# Designing a minibinder against an SRPBCC domain-containing protein

A tryptophan on a helix of the target stands beside a loop phenylalanine, and together they give this site its character: a greasy, aromatic patch that a binder can fill. The target is an SRPBCC domain-containing protein from Bdellovibrionota, and the binder is a 70-residue helical minibinder. Nothing here was measured: the structures are predicted, and the effect of each replacement is inferred from how favorably a structure prediction model rates the interface.

Target sequence: MNNNSNKMFHQMDKQDVQFLNSFPIEIKRNFNAPIGRVWKSWCCSEMMKQWFGPENYTCPDAQINFEEGGKYLIAMEDARGEVMWSTGVYKKINPFQKIVLLDAFSDAHGNVISPAKAGLPGKWDSDYCTITVEFQSTPEDGTIMNLRHEGIPKEMYNDCSQGWAQSFNKLKKLVEGN

Starting binder sequence: MGPFMLPGERGRIYRKIVKKIQKIIEKDPSLAREILKILEELLEEAEEEGDEDLTYIARLAVSYVEVLID

In silico complex, binder last:
Amino acid sequence: MNNNSNKMFHQMDKQDVQFLNSFPIEIKRNFNAPIGRVWKSWCCSEMMKQWFGPENYTCPDAQINFEEGGKYLIAMEDARGEVMWSTGVYKKINPFQKIVLLDAFSDAHGNVISPAKAGLPGKWDSDYCTITVEFQSTPEDGTIMNLRHEGIPKEMYNDCSQGWAQSFNKLKKLVEGN
Amino acid sequence: MGPFMLPGERGRIYRKIVKKIQKIIEKDPSLAREILKILEELLEEAEEEGDEDLTYIARLAVSYVEVLID
Repeated sequence: MNNNSNKMFHQMDKQDVQFLNSFPIEIKRNFNAPIGRVWKSWCCSEMMKQWFGPENYTCPDAQINFEEGGKYLIAMEDARGEVMWSTGVYKKINPFQKIVLLDAFSDAHGNVISPAKAGLPGKWDSDYCTITVEFQSTPEDGTIMNLRHEGIPKEMYNDCSQGWAQSFNKLKKLVEGN
Repeated sequence: MGPFMLPGERGRIYRKIVKKIQKIIEKDPSLAREILKILEELLEEAEEEGDEDLTYIARLAVSYVEVLID
């Protein structure tokens, strides 16, 4: 729990936070699509396989047990056929409102591997990150979605934000395309 | 979530390089400090030349090896 100096959310706290590994990513997106369709895209394996992953990746496998305490195992494949796996557990599911999940790198069998074993830089506080997704209907029958991703080392903040943005561009095409 | 963390071509190249570094260090952990020094020299050179992609890759590789040492 040692910071090098003061623990306040001021300029000093920002400097001390450079040694803290937990720096949340927050991303808001609007979709011209009903909340039920945007919600389904996170819980339905066939939909997730169409949007999950940054621009040059596909999602060839998504095993989702969408319930509190349920687990998932998701594959992402690059253009050269190399597959990387992610696993997690759903901690909270408030239908059409909120999903909270813990996410980790894994092997193909769902066994958690450390970020270092997965080749990721930076100091990680845990093998698990927390991902929170919130949904809200708009008066125009659209959806506001808020993503919060906690546990990302500071040196990967911009890249991870870009990765989500690229994936959400695919999500937008999927949910708005019907 | 590896692809989300380091998207794009330079992220792919980084992972390719780090996979090889990881294999070397797993076989002989005593090489980690030497590899770190090489990567630090590469980073300095890349920064001086204004090579943004190499700077990105080298900086992240330095960070990766530093974690393995301590």

The tryptophan is target Trp164 and its neighbor is Phe52. In the starting model, binder Phe4 reaches both. It belongs to an N-terminal loop, residues 1 to 8, that lies along the hydrophobic part of the site. Binder helices 1 and 3 cover a more polar edge, around target Arg80, Glu82, Gly119, Pro121 and Glu155. Each trial below is compared with the incumbent, the best design at that point, which at first is the starting design.

## Trial 1: Arg12→Tyr

Arg12 sits on helix 1 and packs against target Arg80, a neighbor of the same charge. The replacement swaps that charge for an aromatic ring.

The change is predicted to be neutral, so the incumbent stays. Tyr12 still packs against Arg80. Removing the like charge might have been expected to help, but any relief seems too small to matter or is offset elsewhere.

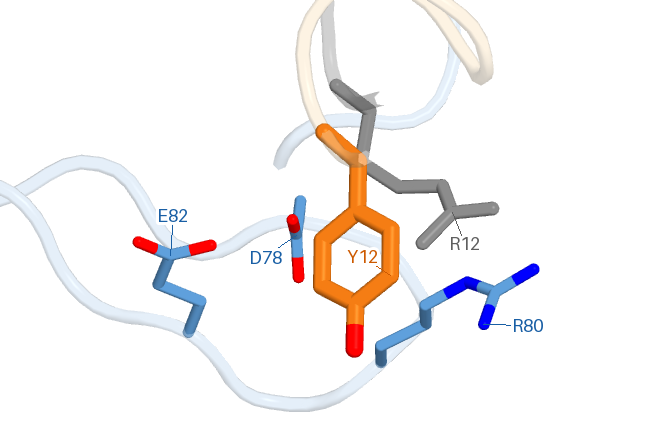
Trial 1, Arg12→Tyr, near target Asp78, Arg80 and Glu82, with the old side chain in gray, the new one in orange and the target's residues in blue. Here and below, any dashes link polar atoms that lie close in one sampled model; a bond that most other predictions lack is treated as absent in the text.

## Trial 2: Leu6→Val

Leu6, in the N-terminal loop, touches target Leu120, Met156 and Asp159. Valine is also hydrophobic, but smaller.

Predicted binding is weaker, and the incumbent is kept. Val6 holds Met156 and Asp159 but loses Leu120. Neighboring loop residues shift too: Phe4 gains Phe105 and Leu120 while losing Gly163. The shorter side chain probably fills this spot less well.

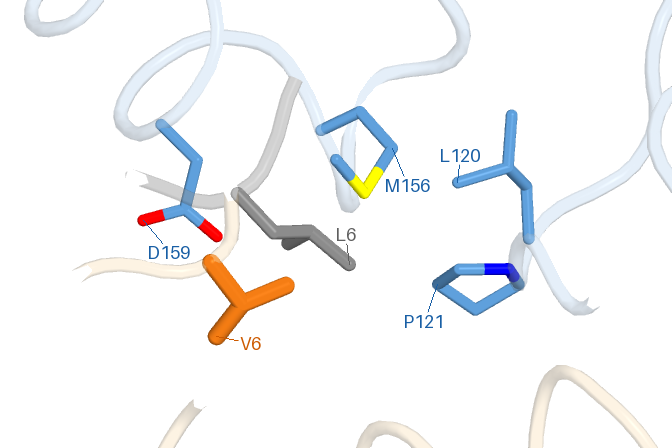
Trial 2, Leu6→Val, with target Leu120, Pro121, Met156 and Asp159.

## Trial 3: Arg10→Tyr

Arg10, near the start of helix 1, only grazes target Asp159. Tyrosine removes its positive charge.

By the score, the tyrosine version is inferior, and Arg10 remains. Tyr10 makes no lasting contact with the target. Losing a positive charge near an acidic residue may contribute, though so faint a contact cannot fully explain the result.

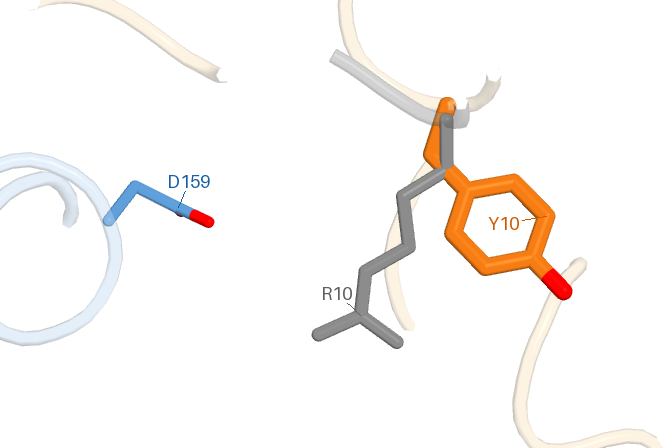
Trial 3, Arg10→Tyr, beside target Asp159.

## Trial 4: Met1→Phe

Met1, at the tip of the loop, packs on target Asp103 and Phe105. Phenylalanine offers an aromatic ring in its place.

Predicted affinity is essentially unchanged, and the incumbent stands. Phe1 settles among Phe52, Tyr72, Ser86, Asp103, Ile131 and Trp164, while Leu6 loses its contact with Asp159. The ring suits the aromatic surroundings, yet the additional neighbors bring no predicted gain.

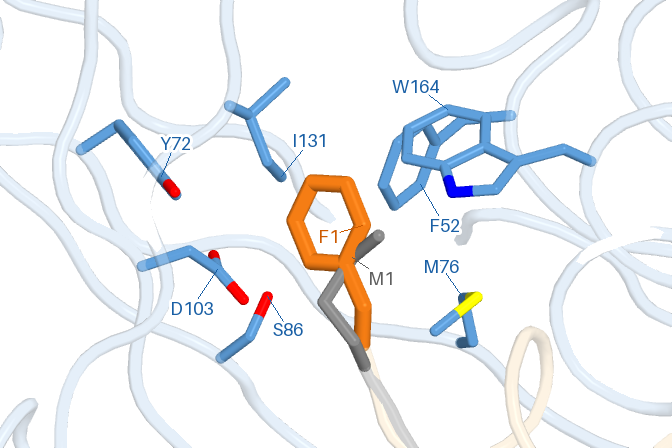
Trial 4, Met1→Phe, among target Phe52, Tyr72, Met76, Ser86, Asp103, Ile131 and Trp164.

## Trial 5: Pro7→Lys

Pro7 lies near the end of the loop, against target Pro54, Asp159 and Gln162. Lysine brings a long, charged chain.

This one is predicted to be neutral too, and Pro7 stays. Lys7 packs on Pro54 and Gln166 and hydrogen-bonds to Gln162. Meanwhile, Arg15 gives up its hydrogen bond to Tyr57, and Met5 trades Phe105 for Tyr57. The new polar contact may simply be balanced by such losses.

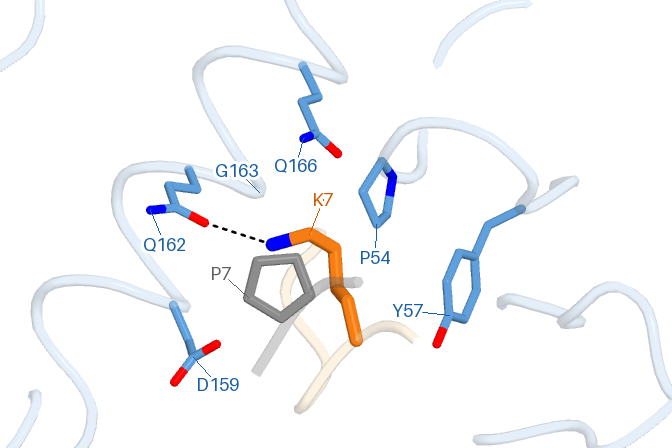
Trial 5, Pro7→Lys, with target Pro54, Tyr57, Asp159, Gln162, Gly163 and Gln166.

## Trial 6: Ser63→Val

Ser63, on helix 3, hydrogen-bonds to the target's backbone at Gly122 and to Glu155. Valine is of similar size but cannot form hydrogen bonds through its side chain.

The replacement is predicted to be deleterious, and the serine is retained. Val63 packs on Pro121 and Glu155, but both hydrogen bonds are gone. Around Glu82, Arg15 takes over the salt bridge that Lys19 had made. The likeliest cost is the lost polar pairing.

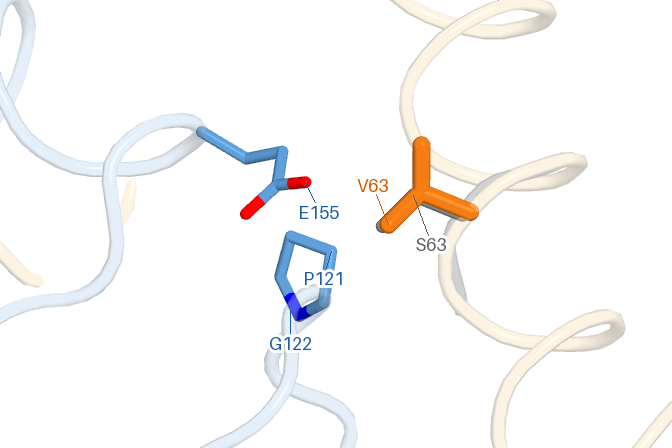
Trial 6, Ser63→Val, with target Pro121, Gly122 and Glu155.

## Trial 7: Gly2→Ser

Gly2, near the tip of the loop, makes only slight contact with target Phe105. Serine adds a small polar side chain.

The score separates the two designs too little to matter, and the glycine is kept. Ser2 brushes several residues, among them Phe52, Asp103 and His149, without settling firmly on any. Met1 moves more, packing on Trp42 and Met48 and making a backbone hydrogen bond to Tyr72, but it leaves Asp103. The loop's tip appears able to rearrange at little predicted cost.

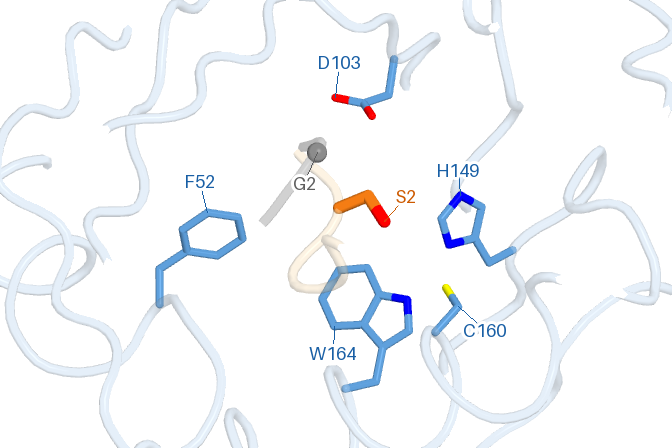
Trial 7, Gly2→Ser, with the old binder laid onto the new pose and target Phe52, Asp103, His149, Cys160 and Trp164 shown.

## Trial 8: Arg10→Leu

Position 10 returns, its arginine still just grazing target Asp159. Leucine is uncharged and hydrophobic.

Predicted affinity falls, so Arg10 stays in place. Like the tyrosine of trial 3, Leu10 finds no stable partner on the target. Both replacements remove the positive charge, which is consistent with a modest role for it near Asp159, but the contacts alone do not settle the matter.

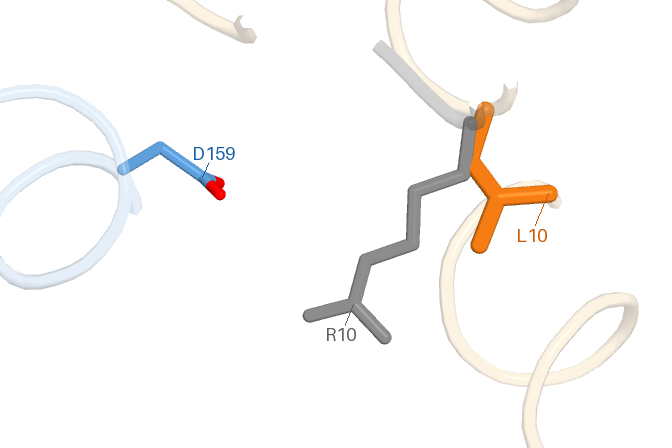
Trial 8, Arg10→Leu, beside target Asp159.

## Trial 9: Leu6→Ile

Leu6, which touches target Leu120, Met156 and Asp159, is now exchanged for isoleucine, with the same number of atoms in a different shape.

The isoleucine design is inferior by the score, and the incumbent holds. Ile6 keeps only Asp159, while Met5 loses Phe105 and Pro7 loses Pro54. Since isoleucine matches leucine in bulk, side-chain shape probably matters here as well as size.

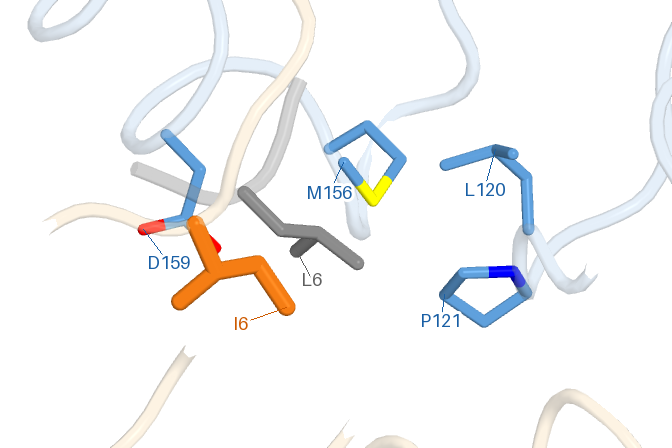
Trial 9, Leu6→Ile, with target Leu120, Pro121, Met156 and Asp159.

## Trial 10: Leu60→Asn

Leu60, on helix 3, packs on target Pro121. Asparagine is polar and slightly smaller.

Here predicted binding is stronger, and Asn60 is carried forward in a new incumbent. The residue still packs on Pro121. Elsewhere, Val67 gains Lys123, while Lys19 loses its salt bridge with Glu82 and both Leu6 and Pro7 lose a contact. That tally does not explain the improvement; it shows only that leucine's greasiness isn't needed at this position.

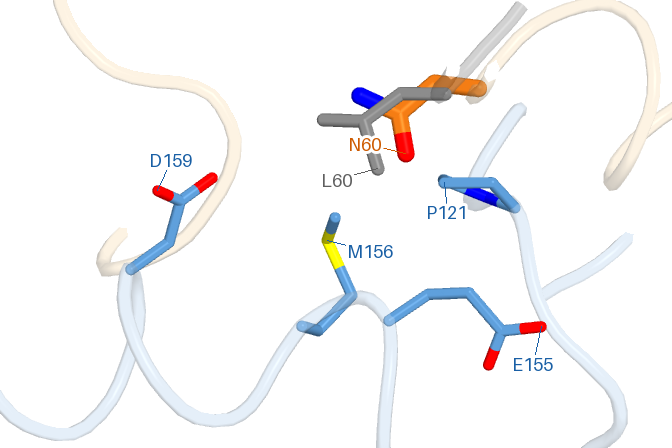
Trial 10, Leu60→Asn, with target Pro121, Glu155, Met156 and Asp159.

## Trial 11: Pro7→Leu

In the Asn60 incumbent, Pro7 packs on target Asp159 alone. Leucine is larger, more flexible and hydrophobic.

The replacement is predicted to be beneficial, and Leu7 joins Asn60 in the incumbent. It packs on Pro54 and Tyr57, and the backbone of neighboring Gly8 now hydrogen-bonds to Tyr57. A nonpolar side chain plausibly suits the proline and the tyrosine ring.

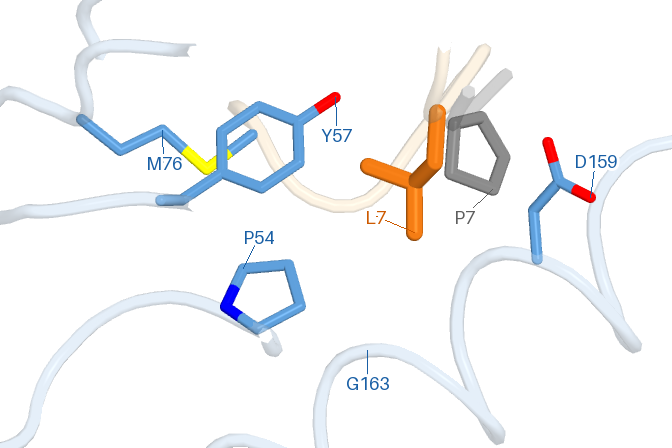
Trial 11, Pro7→Leu, with target Pro54, Tyr57, Met76, Asp159 and Gly163.

## Trial 12: Leu7→Arg

The new Leu7, resting on target Pro54 and Tyr57, gives way to arginine, which is long and charged.

Predicted affinity drops, and Leu7 stays. Arg7 actually touches more: it keeps Pro54 and Tyr57, adds Gln162, and hydrogen-bonds to Gln162 and to the backbone of Asp159. The Gly8 backbone bond to Tyr57, however, disappears. Placing a charge against largely nonpolar neighbors may cost more than the added contacts return.

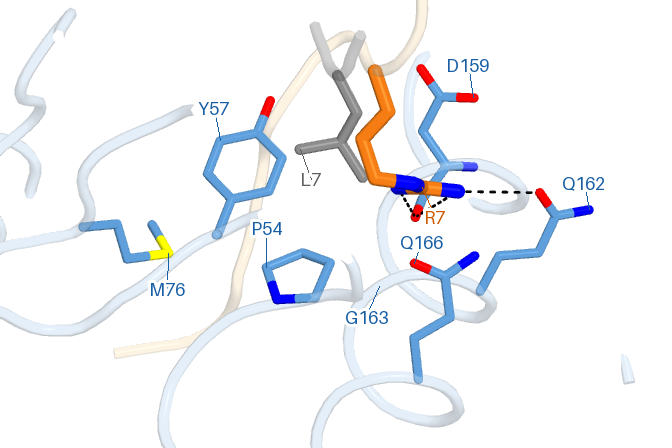
Trial 12, Leu7→Arg, with target Pro54, Tyr57, Met76, Asp159, Gln162, Gly163 and Gln166.

## Trial 13: Leu7→Tyr

The same leucine, on target Pro54 and Tyr57, is exchanged for tyrosine, which pairs an aromatic ring with a polar hydroxyl.

The outcome is predicted to be neutral, leaving Leu7 in the incumbent. Tyr7 keeps both neighbors, adds Asp159 and Gly163, and hydrogen-bonds to the backbone of each. An uncharged ring seems to suit this spot about as well as leucine does, with no visible return from the extra bonds.

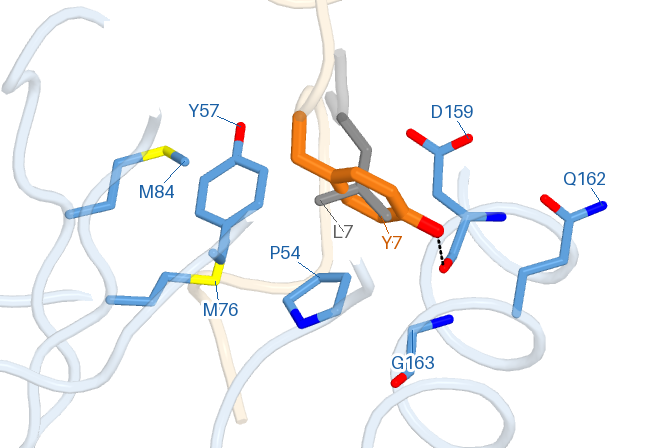
Trial 13, Leu7→Tyr, with target Pro54, Tyr57, Met76, Met84, Asp159, Gln162 and Gly163.

## Trial 14: Gly8→Trp

Gly8 links the loop to helix 1, and its backbone hydrogen-bonds to target Tyr57. Tryptophan puts the largest natural side chain where there was none.

Predicted binding is far weaker, and Gly8 remains. The model no longer places the binder with any confidence, so the new contacts cannot be read. The sheer bulk of the side chain is a reasonable suspect.

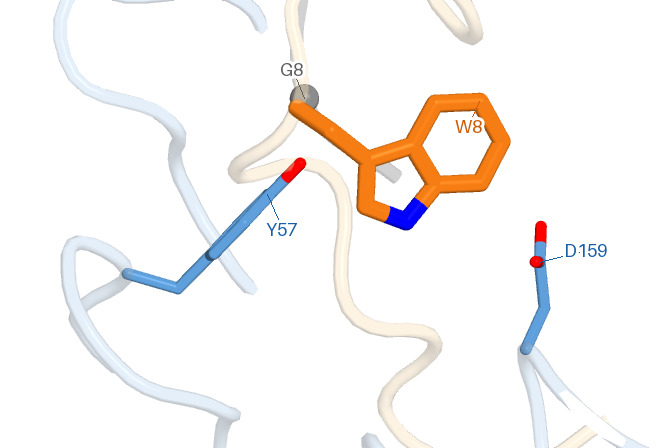
Trial 14, Gly8→Trp, with the variant laid onto the earlier design's pose near target Tyr57 and Asp159.

## Trial 15: Pro3→Asn

Pro3, in the loop, packs on target Met76 and Ser86. Asparagine is polar and lacks proline's rigid ring.

Neither version is superior by the score, and the incumbent keeps its proline. Asn3 moves to Phe105, Met1 picks up Leu101, and Phe4 loses Gly53. One set of modest contacts appears to stand in for another.

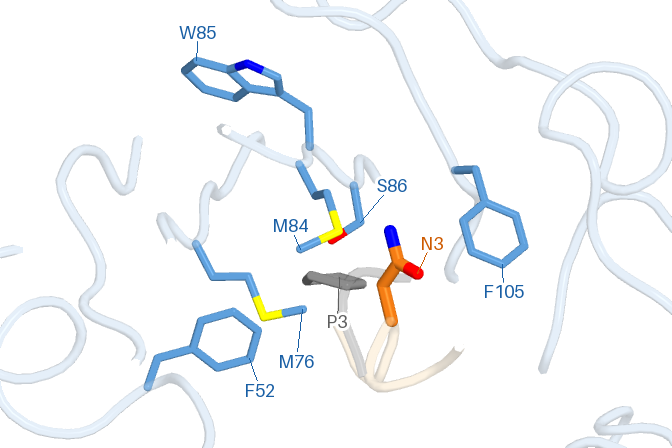
Trial 15, Pro3→Asn, with target Phe52, Met76, Met84, Trp85, Ser86 and Phe105.

## The best design

The best design overall is the starting binder with Pro7→Leu/Leu60→Asn. It is predicted to be far superior to the start, and its modelled interface is confident.

Final binder sequence: MGPFMLLGERGRIYRKIVKKIQKIIEKDPSLAREILKILEELLEEAEEEGDEDLTYIARNAVSYVEVLID

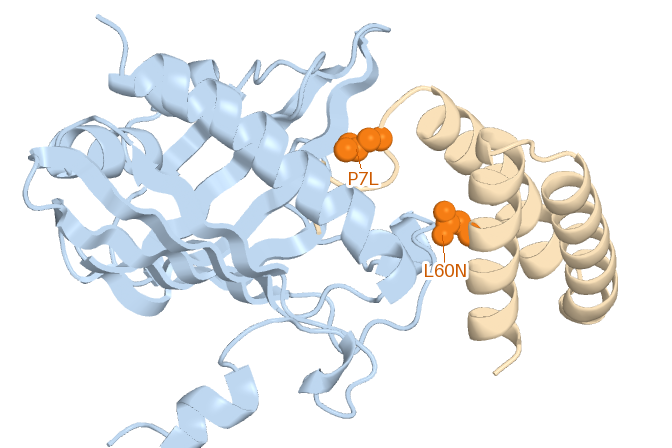
The whole final complex, with the target in pale blue, the binder in pale orange, and the side chains that differ from the start as orange spheres.

## What this target wants from a binder

The predictions favor a hydrophobic N-terminal loop. In the final model, Phe4 fills the site around Phe52 and Trp164, and Met5 packs among Phe105, Leu120, Trp124 and Met156. Neither was varied, so their importance is read from contacts alone. Position 6 favors leucine: valine and isoleucine both scored worse, and both lost Leu120.

Position 7 favors an uncharged side chain with some reach, to meet Pro54 and Tyr57. Leucine improved on proline and tyrosine matched leucine, whereas arginine fell behind. Lysine only equaled proline, and in the earlier background. At position 8, keep glycine; tryptophan cost the model its confident placement.

The helices call for more polar chemistry. Ser63 is best kept for its hydrogen bonds to Gly122 and Glu155. Asparagine is favored over leucine at position 60, for reasons the contacts leave open. Arg10 is worth keeping, since both uncharged replacements scored worse, though its role is uncertain.

Positions 1, 2, 3 and 12 tolerated the single replacement tried at each, so they offer room for change but no proven route to improvement. Above all, avoid bulk at the Gly8 turn, charge in place of Leu7, and the loss of Ser63's hydrogen bonds. More contacts alone are a poor guide: Arg7 gained several and still scored worse.